Interviewer: How does a small protein grip an exposed strand where greasy side chains sit among charged ones and the backbone needs hydrogen-bond partners? That is the problem posed by this F5/8 type C domain-containing protein from a Chloroflexota bacterium.

The target sequence is: MSAMRKRRLDQPKTAGEASALDLTRLATVAYSSEDPAHPVEHLVDGSAGPGGSRWAAAQPDTVEHIVVEFDRPQSVTRLAYEVEETERERTQEVHVEVSNDGGKTYRRVLVQEYTFSPGGATFQREDVRLEARDISHLRLTIVPNKHGSGVATLTSLRLYS

The starting 82-residue minibinder is: MRRYYVRRREVERDGRRRPYEYYEFRSERELEEYLEEVRRRHPHRYRIRYLYGDYYPDIFRDPDYYPFPYEPGDIYVNIDIL

Backbone model:
């Protein structure tokens, strides 16, 4: 039984809710490498938060790419991703780019740097509203070692329309 | 003329958000110099996000956090000191 929804009258309503995209139905997820124990399917398996499953690159200190290739042009109004790093001190940088032309050209949407430290920040959650209309591709470029060293990882990727 | 806007805050251990401080730069070089100083002063404790204005018009219309005029092509940087 669902919990009753409630709202204080003196609080503004949130903006309209975005609908989650089912990437297993709407797209192909291309990847530059994966550790067989941490395959790219772990990005979209519904796990979230600390201790969730992850995609991991096959080798440390390599720049990686994850490309969501939509079957048909798709609008995206929200992007969320998560990273957990509990063992290494490092900075991971993620570039998000989109294409309207089948992946021939990309435009930069977001660059995100985040620094992890054992005993400090170990879990990154990003949730970004954007207006990307009729895109054919969304590409993440992941630099695992802007500072420090380690393996590129993501524990979840969610896109919303 | 492209402008470079920064908003910066510290994040408390209990999750409370301190008020933003705001900065404006007129060149990419000045912005990059400032960001390198932030990284140097807070190694291992920073989160930096670059927002490219053509894709984020609604984020700057939030009345509690709308720090700058919207201009197409401007660059907006958010910094959290973790």
């Amino acid at each position: 039984m669902s919990a009753m929804r409630k709202r204080r009258l003196d609080q503004p309503k949130t903006a309209g809710e975005a609908s989650a995209l089912d990437l297993t139905r709407l797209a192909t997820v291309a990847y530059s490498s994966e550790d067989p124990a941490h395959p790219v399917e772990h990005l979209v398996d519904g796990s979230a938060g600390p201790g969730g499953s992850r995609w991991a690159a096959a080798q440390p200190d390599t720049v990686e790419h994850i490309v969501v290739e939509f079957d048909r042009p798709q609008s995206v109004t929200r992007l969320a991703y998560e990273v957990e790093e509990t063992e290494r001190e490092r900075t991971q940088e993620v570039h998000v780019e989109v294409s309207n032309d089948g992946g021939k050209t990309y435009r930069r949407v977001l660059v995100q740097e985040y620094t992890f430290s054992p005993g400090g920040a170990t879990f990154q959650r990003e949730d970004v509203r954007l207006e990307a209309r009729d895109i054919s591709h969304l590409r993440l470029t992941i630099v695992p070692n802007k500072h420090g060293s380690g393996v590129a990882t993501l524990t979840s990727l969610r896109l919303y329309s | 003329m492209r402008r470079y806007y920064v908003r910066r805050r510290e994040v408390e251990r209990d999750g409370r958000r301190r008020p933003y401080e705001y900065y404006e730069f007129r060149s990419e070089r000045e912005l990059e110099e400032y960001l390198e100083e932030v990284r140097r002063r807070h190694p291992h404790r920073y989160r930096i996000r670059y927002l490219y204005g053509d894709y984020y018009p609604d984020i700057f219309r939030d009345p509690d956090y709308y720090p700058f005029p919207y201009e197409p092509g401007d660059i907006y940087v958010n910094i959290d000191i973790l």

Designer: The binder's third strand pairs with the target around V111 to T115, with a helix and loops alongside. Every structure and outcome here is computed, and no binding has been measured.

Interviewer: The first candidate changes the binder's R to Q at position 49 and Y to F at position 55. Strand residue R49 touches target L110 and Q112 and salt-bridges to E126. Loop residue Y55 touches V98, R107 and V109, with a backbone bond to E131. True or false: these mutations favor binding.

Designer: True, by prediction, and both carry forward. Q49 trades the salt bridge for a hydrogen bond, while F55 settles against target V109, L110, V128, R129 and L130. Phenylalanine may suit that largely greasy patch, though neither mutation is tested alone.

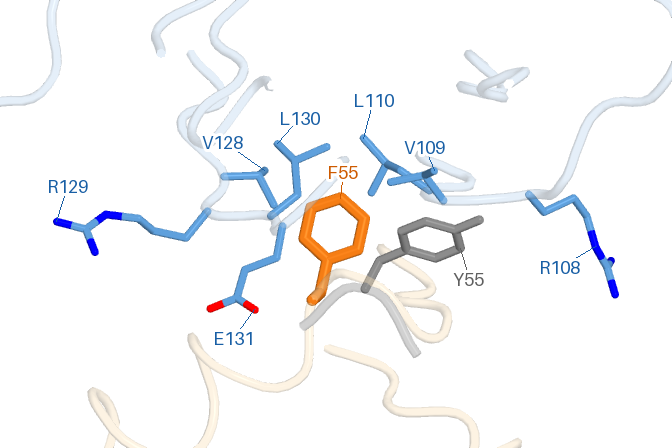
Y to F at binder position 55 near target V109, L110 and V128 to E131, with the old side chain gray, the new one orange and target residues blue. These views use one predicted model apiece and draw its polar contacts as dashes; the text follows the consensus of the predictions, so the two can differ.

Interviewer: Next come I to E at position 48 and P to V at position 57. I48 makes backbone bonds to target Q112 and E113, while P57 has no stable contact. Does this reduce affinity?

Designer: Yes, predicted affinity falls sharply, and no reliable pose emerges. Glutamate may repel target E113, but losing proline could also unsettle the loop.

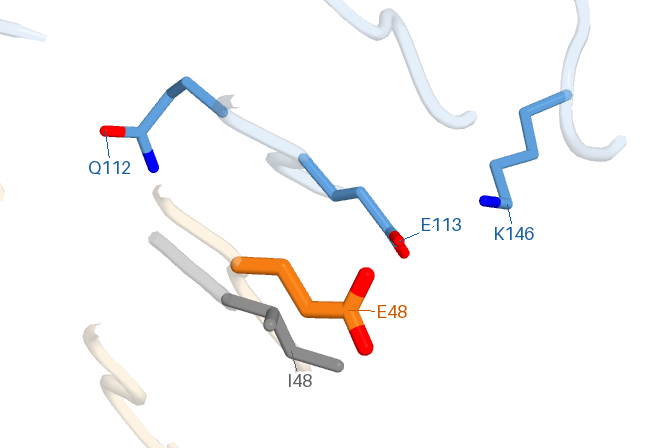
I to E at position 48, overlaid on the earlier pose, with target Q112, E113 and K146.

Interviewer: Consider Y to F at position 52 and D to S at position 58. Y52 lies along target R108 to V111, and loop residue D58 rests on R129. Is the binder likely to be stickier?

Designer: No, it is predicted to be about unchanged. F52 keeps the packing and the backbone bond to V109, while S58 only grazes R129. The hydroxyl at 52 looks dispensable.

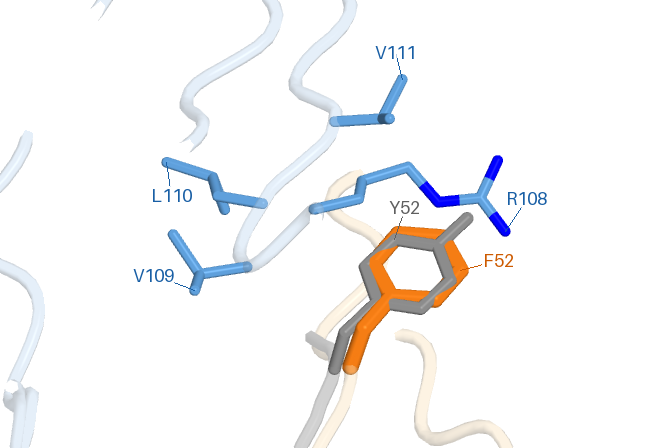
Y to F at position 52, beside target R108 to V111.

Interviewer: What about Y to I at position 50? The tyrosine leans on target V111 and pairs with its backbone. Help, hindrance or neither?

Designer: A predicted help, so I50 joins the running best. The backbone pairing stays, the packing on V111 goes, and binder Y46 gains contact with target H147. Isoleucine's branched side chain favors strands, which may steady this edge.

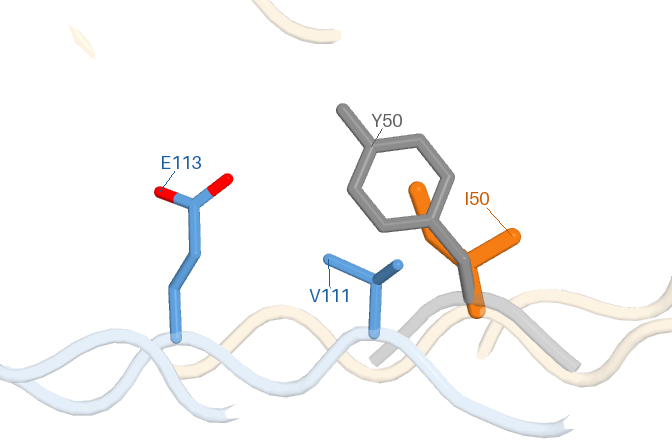
Y to I at position 50, near target V111 and E113.

Interviewer: Now take R to K at position 39 and Y to S at position 52. R39, on the helix, salt-bridges to target E113 and touches K146. Y52 covers R108 to V111 and hydrogen-bonds to R108. Is this an improvement?

Designer: No, the prediction is roughly equal. K39 preserves the salt bridge, and S52 retains only the backbone bond to V109. The ring seems less important than its contacts suggest.

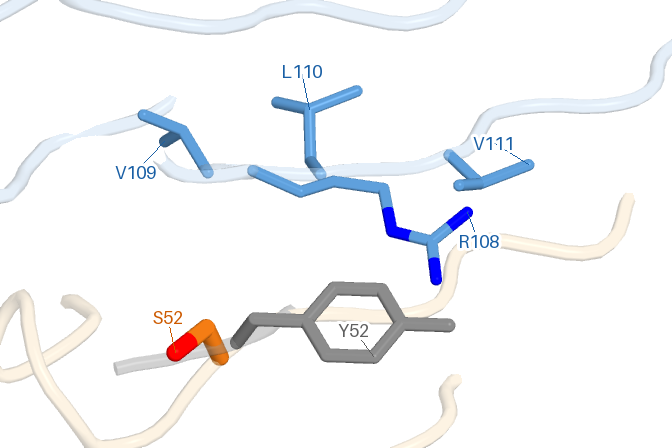
Y to S at position 52, alongside target R108 to V111.

Interviewer: Does Q to N at position 49 sacrifice binding strength? The glutamine touches target Q112 and hydrogen-bonds to it.

Designer: Yes, predicted strength drops. N49 still touches Q112 but loses the hydrogen bond, probably because it is one carbon shorter.

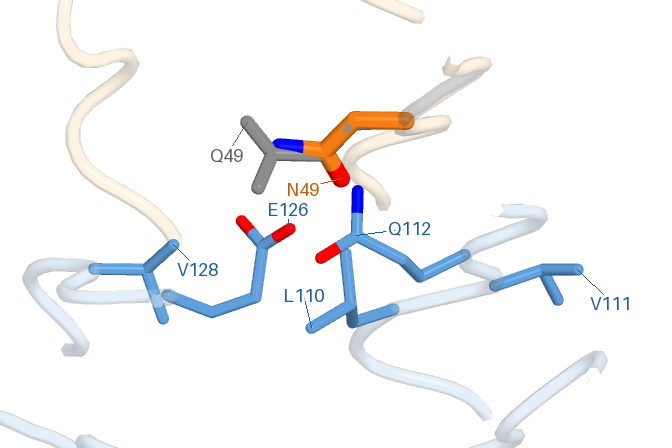
Q to N at position 49, with target L110 to Q112, E126 and V128.

Interviewer: Take I to K at position 48, whose backbone binds target Q112 and E113, with D to L at position 58, which touches R129. True or false: these favor binding.

Designer: False; they are predicted to disfavor it strongly. K48 salt-bridges to E113 but approaches positive K146 and loses the Q112 bond. Binder Y46 lets go of T91 and H147, and L58 hardly reaches R129. Lysine may disrupt this charged corner, though L58 could share the blame.

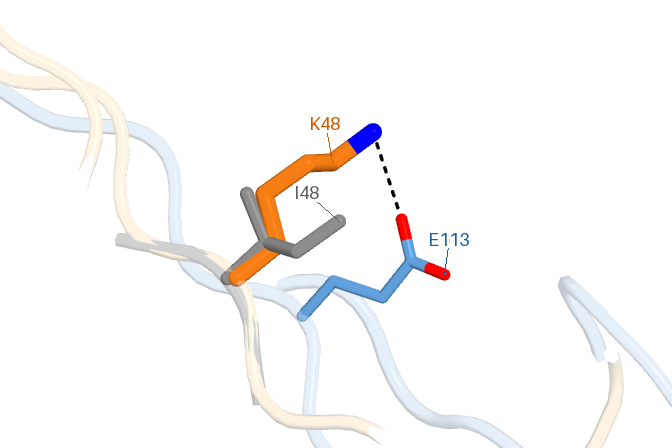
I to K at position 48, beside target E113.

Interviewer: Does P to R at position 43 reduce affinity? This loop proline just brushes target T91 and T115.

Designer: No, computed affinity seems steady. R43 reaches target H147, but a contact at the rim apparently adds little.

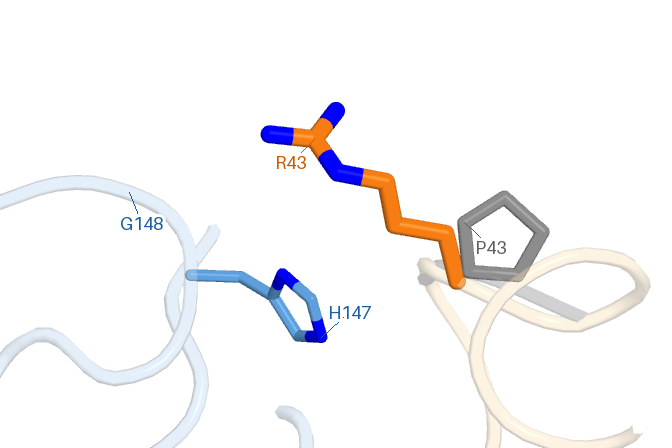
P to R at position 43, near target H147 and G148.

Interviewer: Is F to Q at position 55 likely to make the binder stickier? The ring sits against target V109 and L130.

Designer: No, the model suggests little change. Q55 touches V109 and hydrogen-bonds to R107, while binder Y52 loses its backbone bond to V109. Gains and losses may cancel.

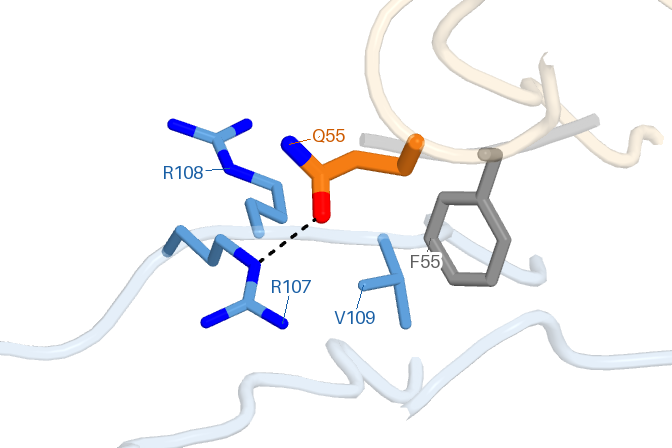
F to Q at position 55, with the old binder overlaid on the new pose, near target R107 to V109.

Interviewer: What is your verdict on R to L at position 45, a loop residue that only skims target T115?

Designer: A hindrance, in the prediction. L45 makes a backbone bond to T115, so the contacts do not explain the decline.

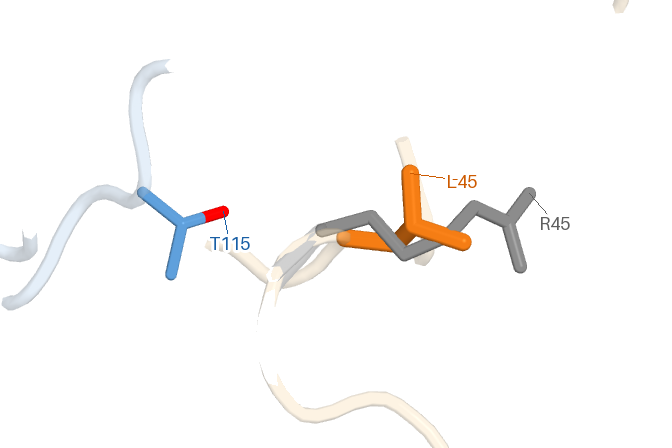
R to L at position 45, beside target T115.

Interviewer: Would Y to N at position 56 improve on the running best? This loop tyrosine rests on target E131.

Designer: No, they come out roughly equal in the model. N56 still touches E131 and adds packing and a backbone bond with R129. The loop seems able to sit in more than one way.

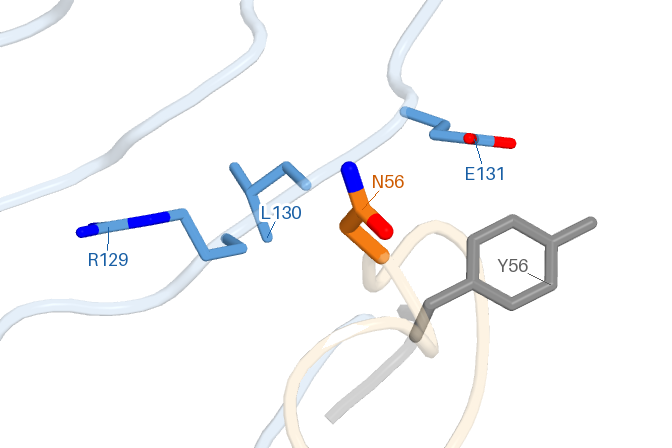
Y to N at position 56, with target R129 to E131.

Interviewer: Does Y to E at position 52 sacrifice strength? The tyrosine spans target R108 to V111, bonding to R108 and the V109 backbone.

Designer: Yes, the predicted loss is large, and the model finds no convincing pose. Since candidates with phenylalanine or serine hold up, charge is a likelier cause than the missing ring. A carboxylate may be costly against these greasy residues, even with R108 nearby.

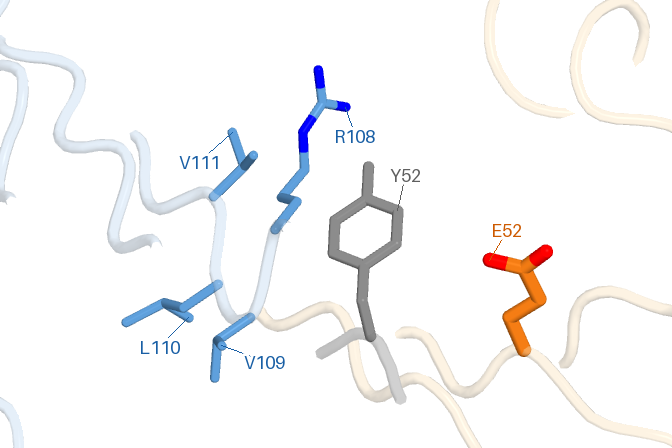
Y to E at position 52, overlaid on the earlier pose, with target R108 to V111.

Interviewer: Next are R to M at position 39 and L to Q at position 51. R39 pairs with target E113, and strand residue L51 nestles against L110. True or false: these favor binding.

Designer: False; predicted binding is much worse. M39 loses the salt bridge, and Q51 makes only glancing contacts around L110. Either the lost charge pair or the lost hydrophobic packing could be responsible.

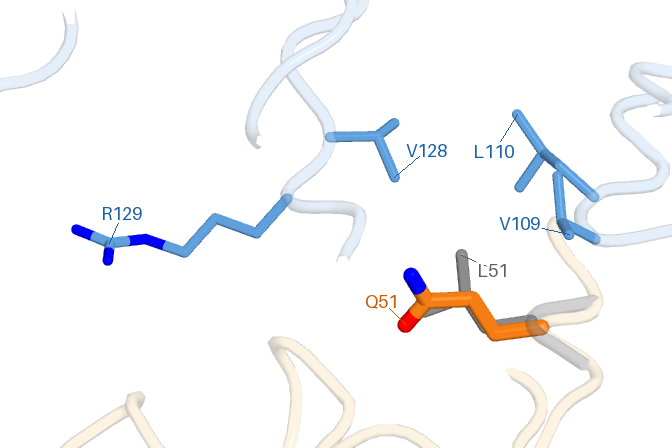
L to Q at position 51, near target V109, L110, V128 and R129.

Interviewer: Does I to Q at position 48 reduce affinity? The isoleucine holds target Q112 and E113 through its backbone.

Designer: No, modelled affinity seems steady. Q48 keeps both bonds, although binder Y46 loses contact with T91 and its hydrogen bonds to E113 and H147. Polarity appears acceptable here, which makes charge a suspect in the glutamate and lysine candidates.

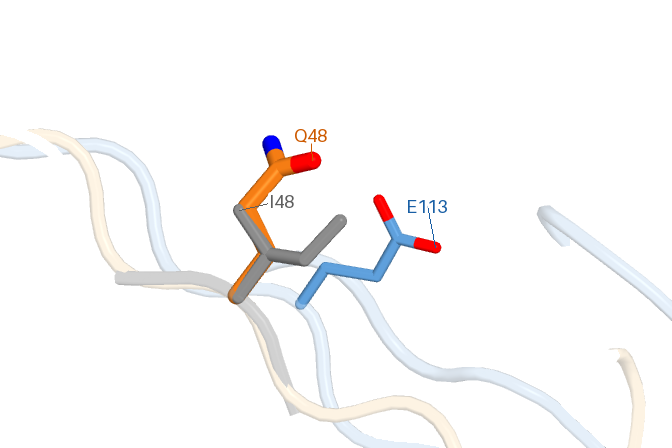
I to Q at position 48, next to target E113.

Interviewer: Consider R to Y at position 39 and Q to M at position 49. R39 salt-bridges to target E113, and Q49 hydrogen-bonds to Q112. Likely stickier?

Designer: No, it is predicted to be far less sticky. Y39 touches H147, and M49 touches Q112 and V128, but both polar links vanish. Packing seems a poor substitute, though the two effects cannot be separated.

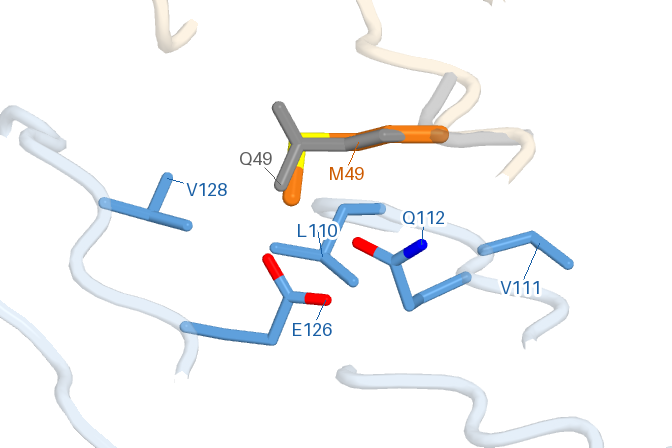
Q to M at position 49, with target L110 to Q112, E126 and V128.

Interviewer: And your verdict on I to Y at position 50 with F to Y at position 55? I50 pairs with the backbone of target V111, and F55 touches V109 and L130.

Designer: A predicted hindrance. Y50 regains packing on V111, while Y55 leaves V109 and L130 for R129. This fits the earlier preference for isoleucine at 50, leaving the part played by 55 uncertain.

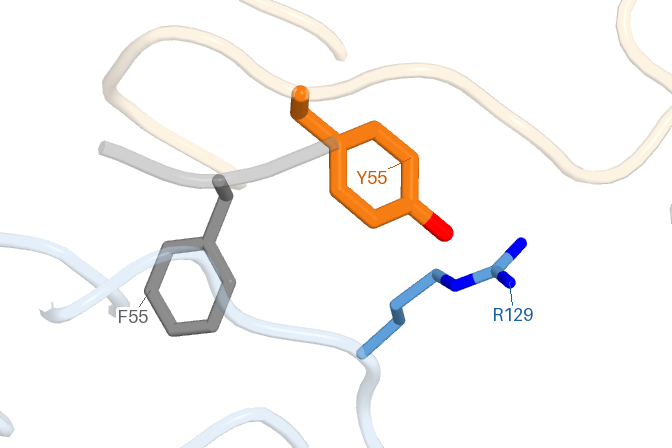
F to Y at position 55, with the old binder overlaid on the new pose, beside target R129.

Interviewer: Which design is best overall?

Designer: The one carrying Q49, I50 and F55, which is predicted to be far better than the start and has a confidently modelled interface.

Its sequence is: MRRYYVRRREVERDGRRRPYEYYEFRSERELEEYLEEVRRRHPHRYRIQILYGDFYPDIFRDPDYYPFPYEPGDIYVNIDIL

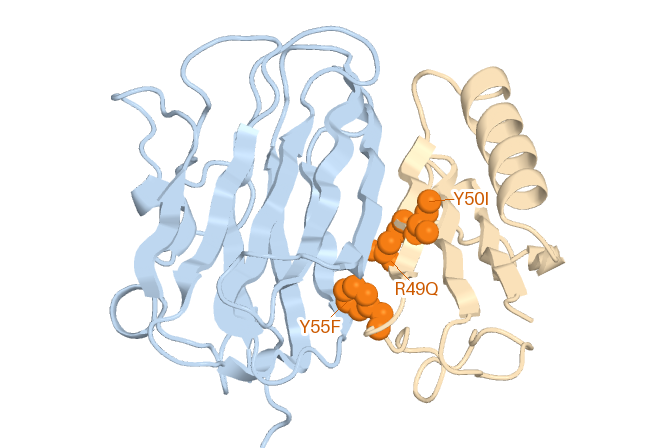
The final complex, with the target pale blue, the binder pale orange and side chains that differ from the start as orange spheres.

Interviewer: So what does this target want from a binder?

Designer: The predictions favor a strand whose backbone, at binder positions 46, 48, 50 and 52, pairs with the target from T115 back to V109. They favor isoleucine over tyrosine at 50, uncharged residues at 48 and 52, and a side chain at 49 that can hydrogen-bond to target Q112. A positive charge at 39 facing E113 and a hydrophobic residue at 51 against L110 look useful, though both were changed only in paired mutations. Binder H44 and R47 engage target E89 and E126 but, like Y46, are never varied. Loop positions 43, 55 and 56 tolerate the polar replacements tried. The predictions argue against glutamate at 52, asparagine at 49, leucine at 45 and, less certainly, either charge at 48.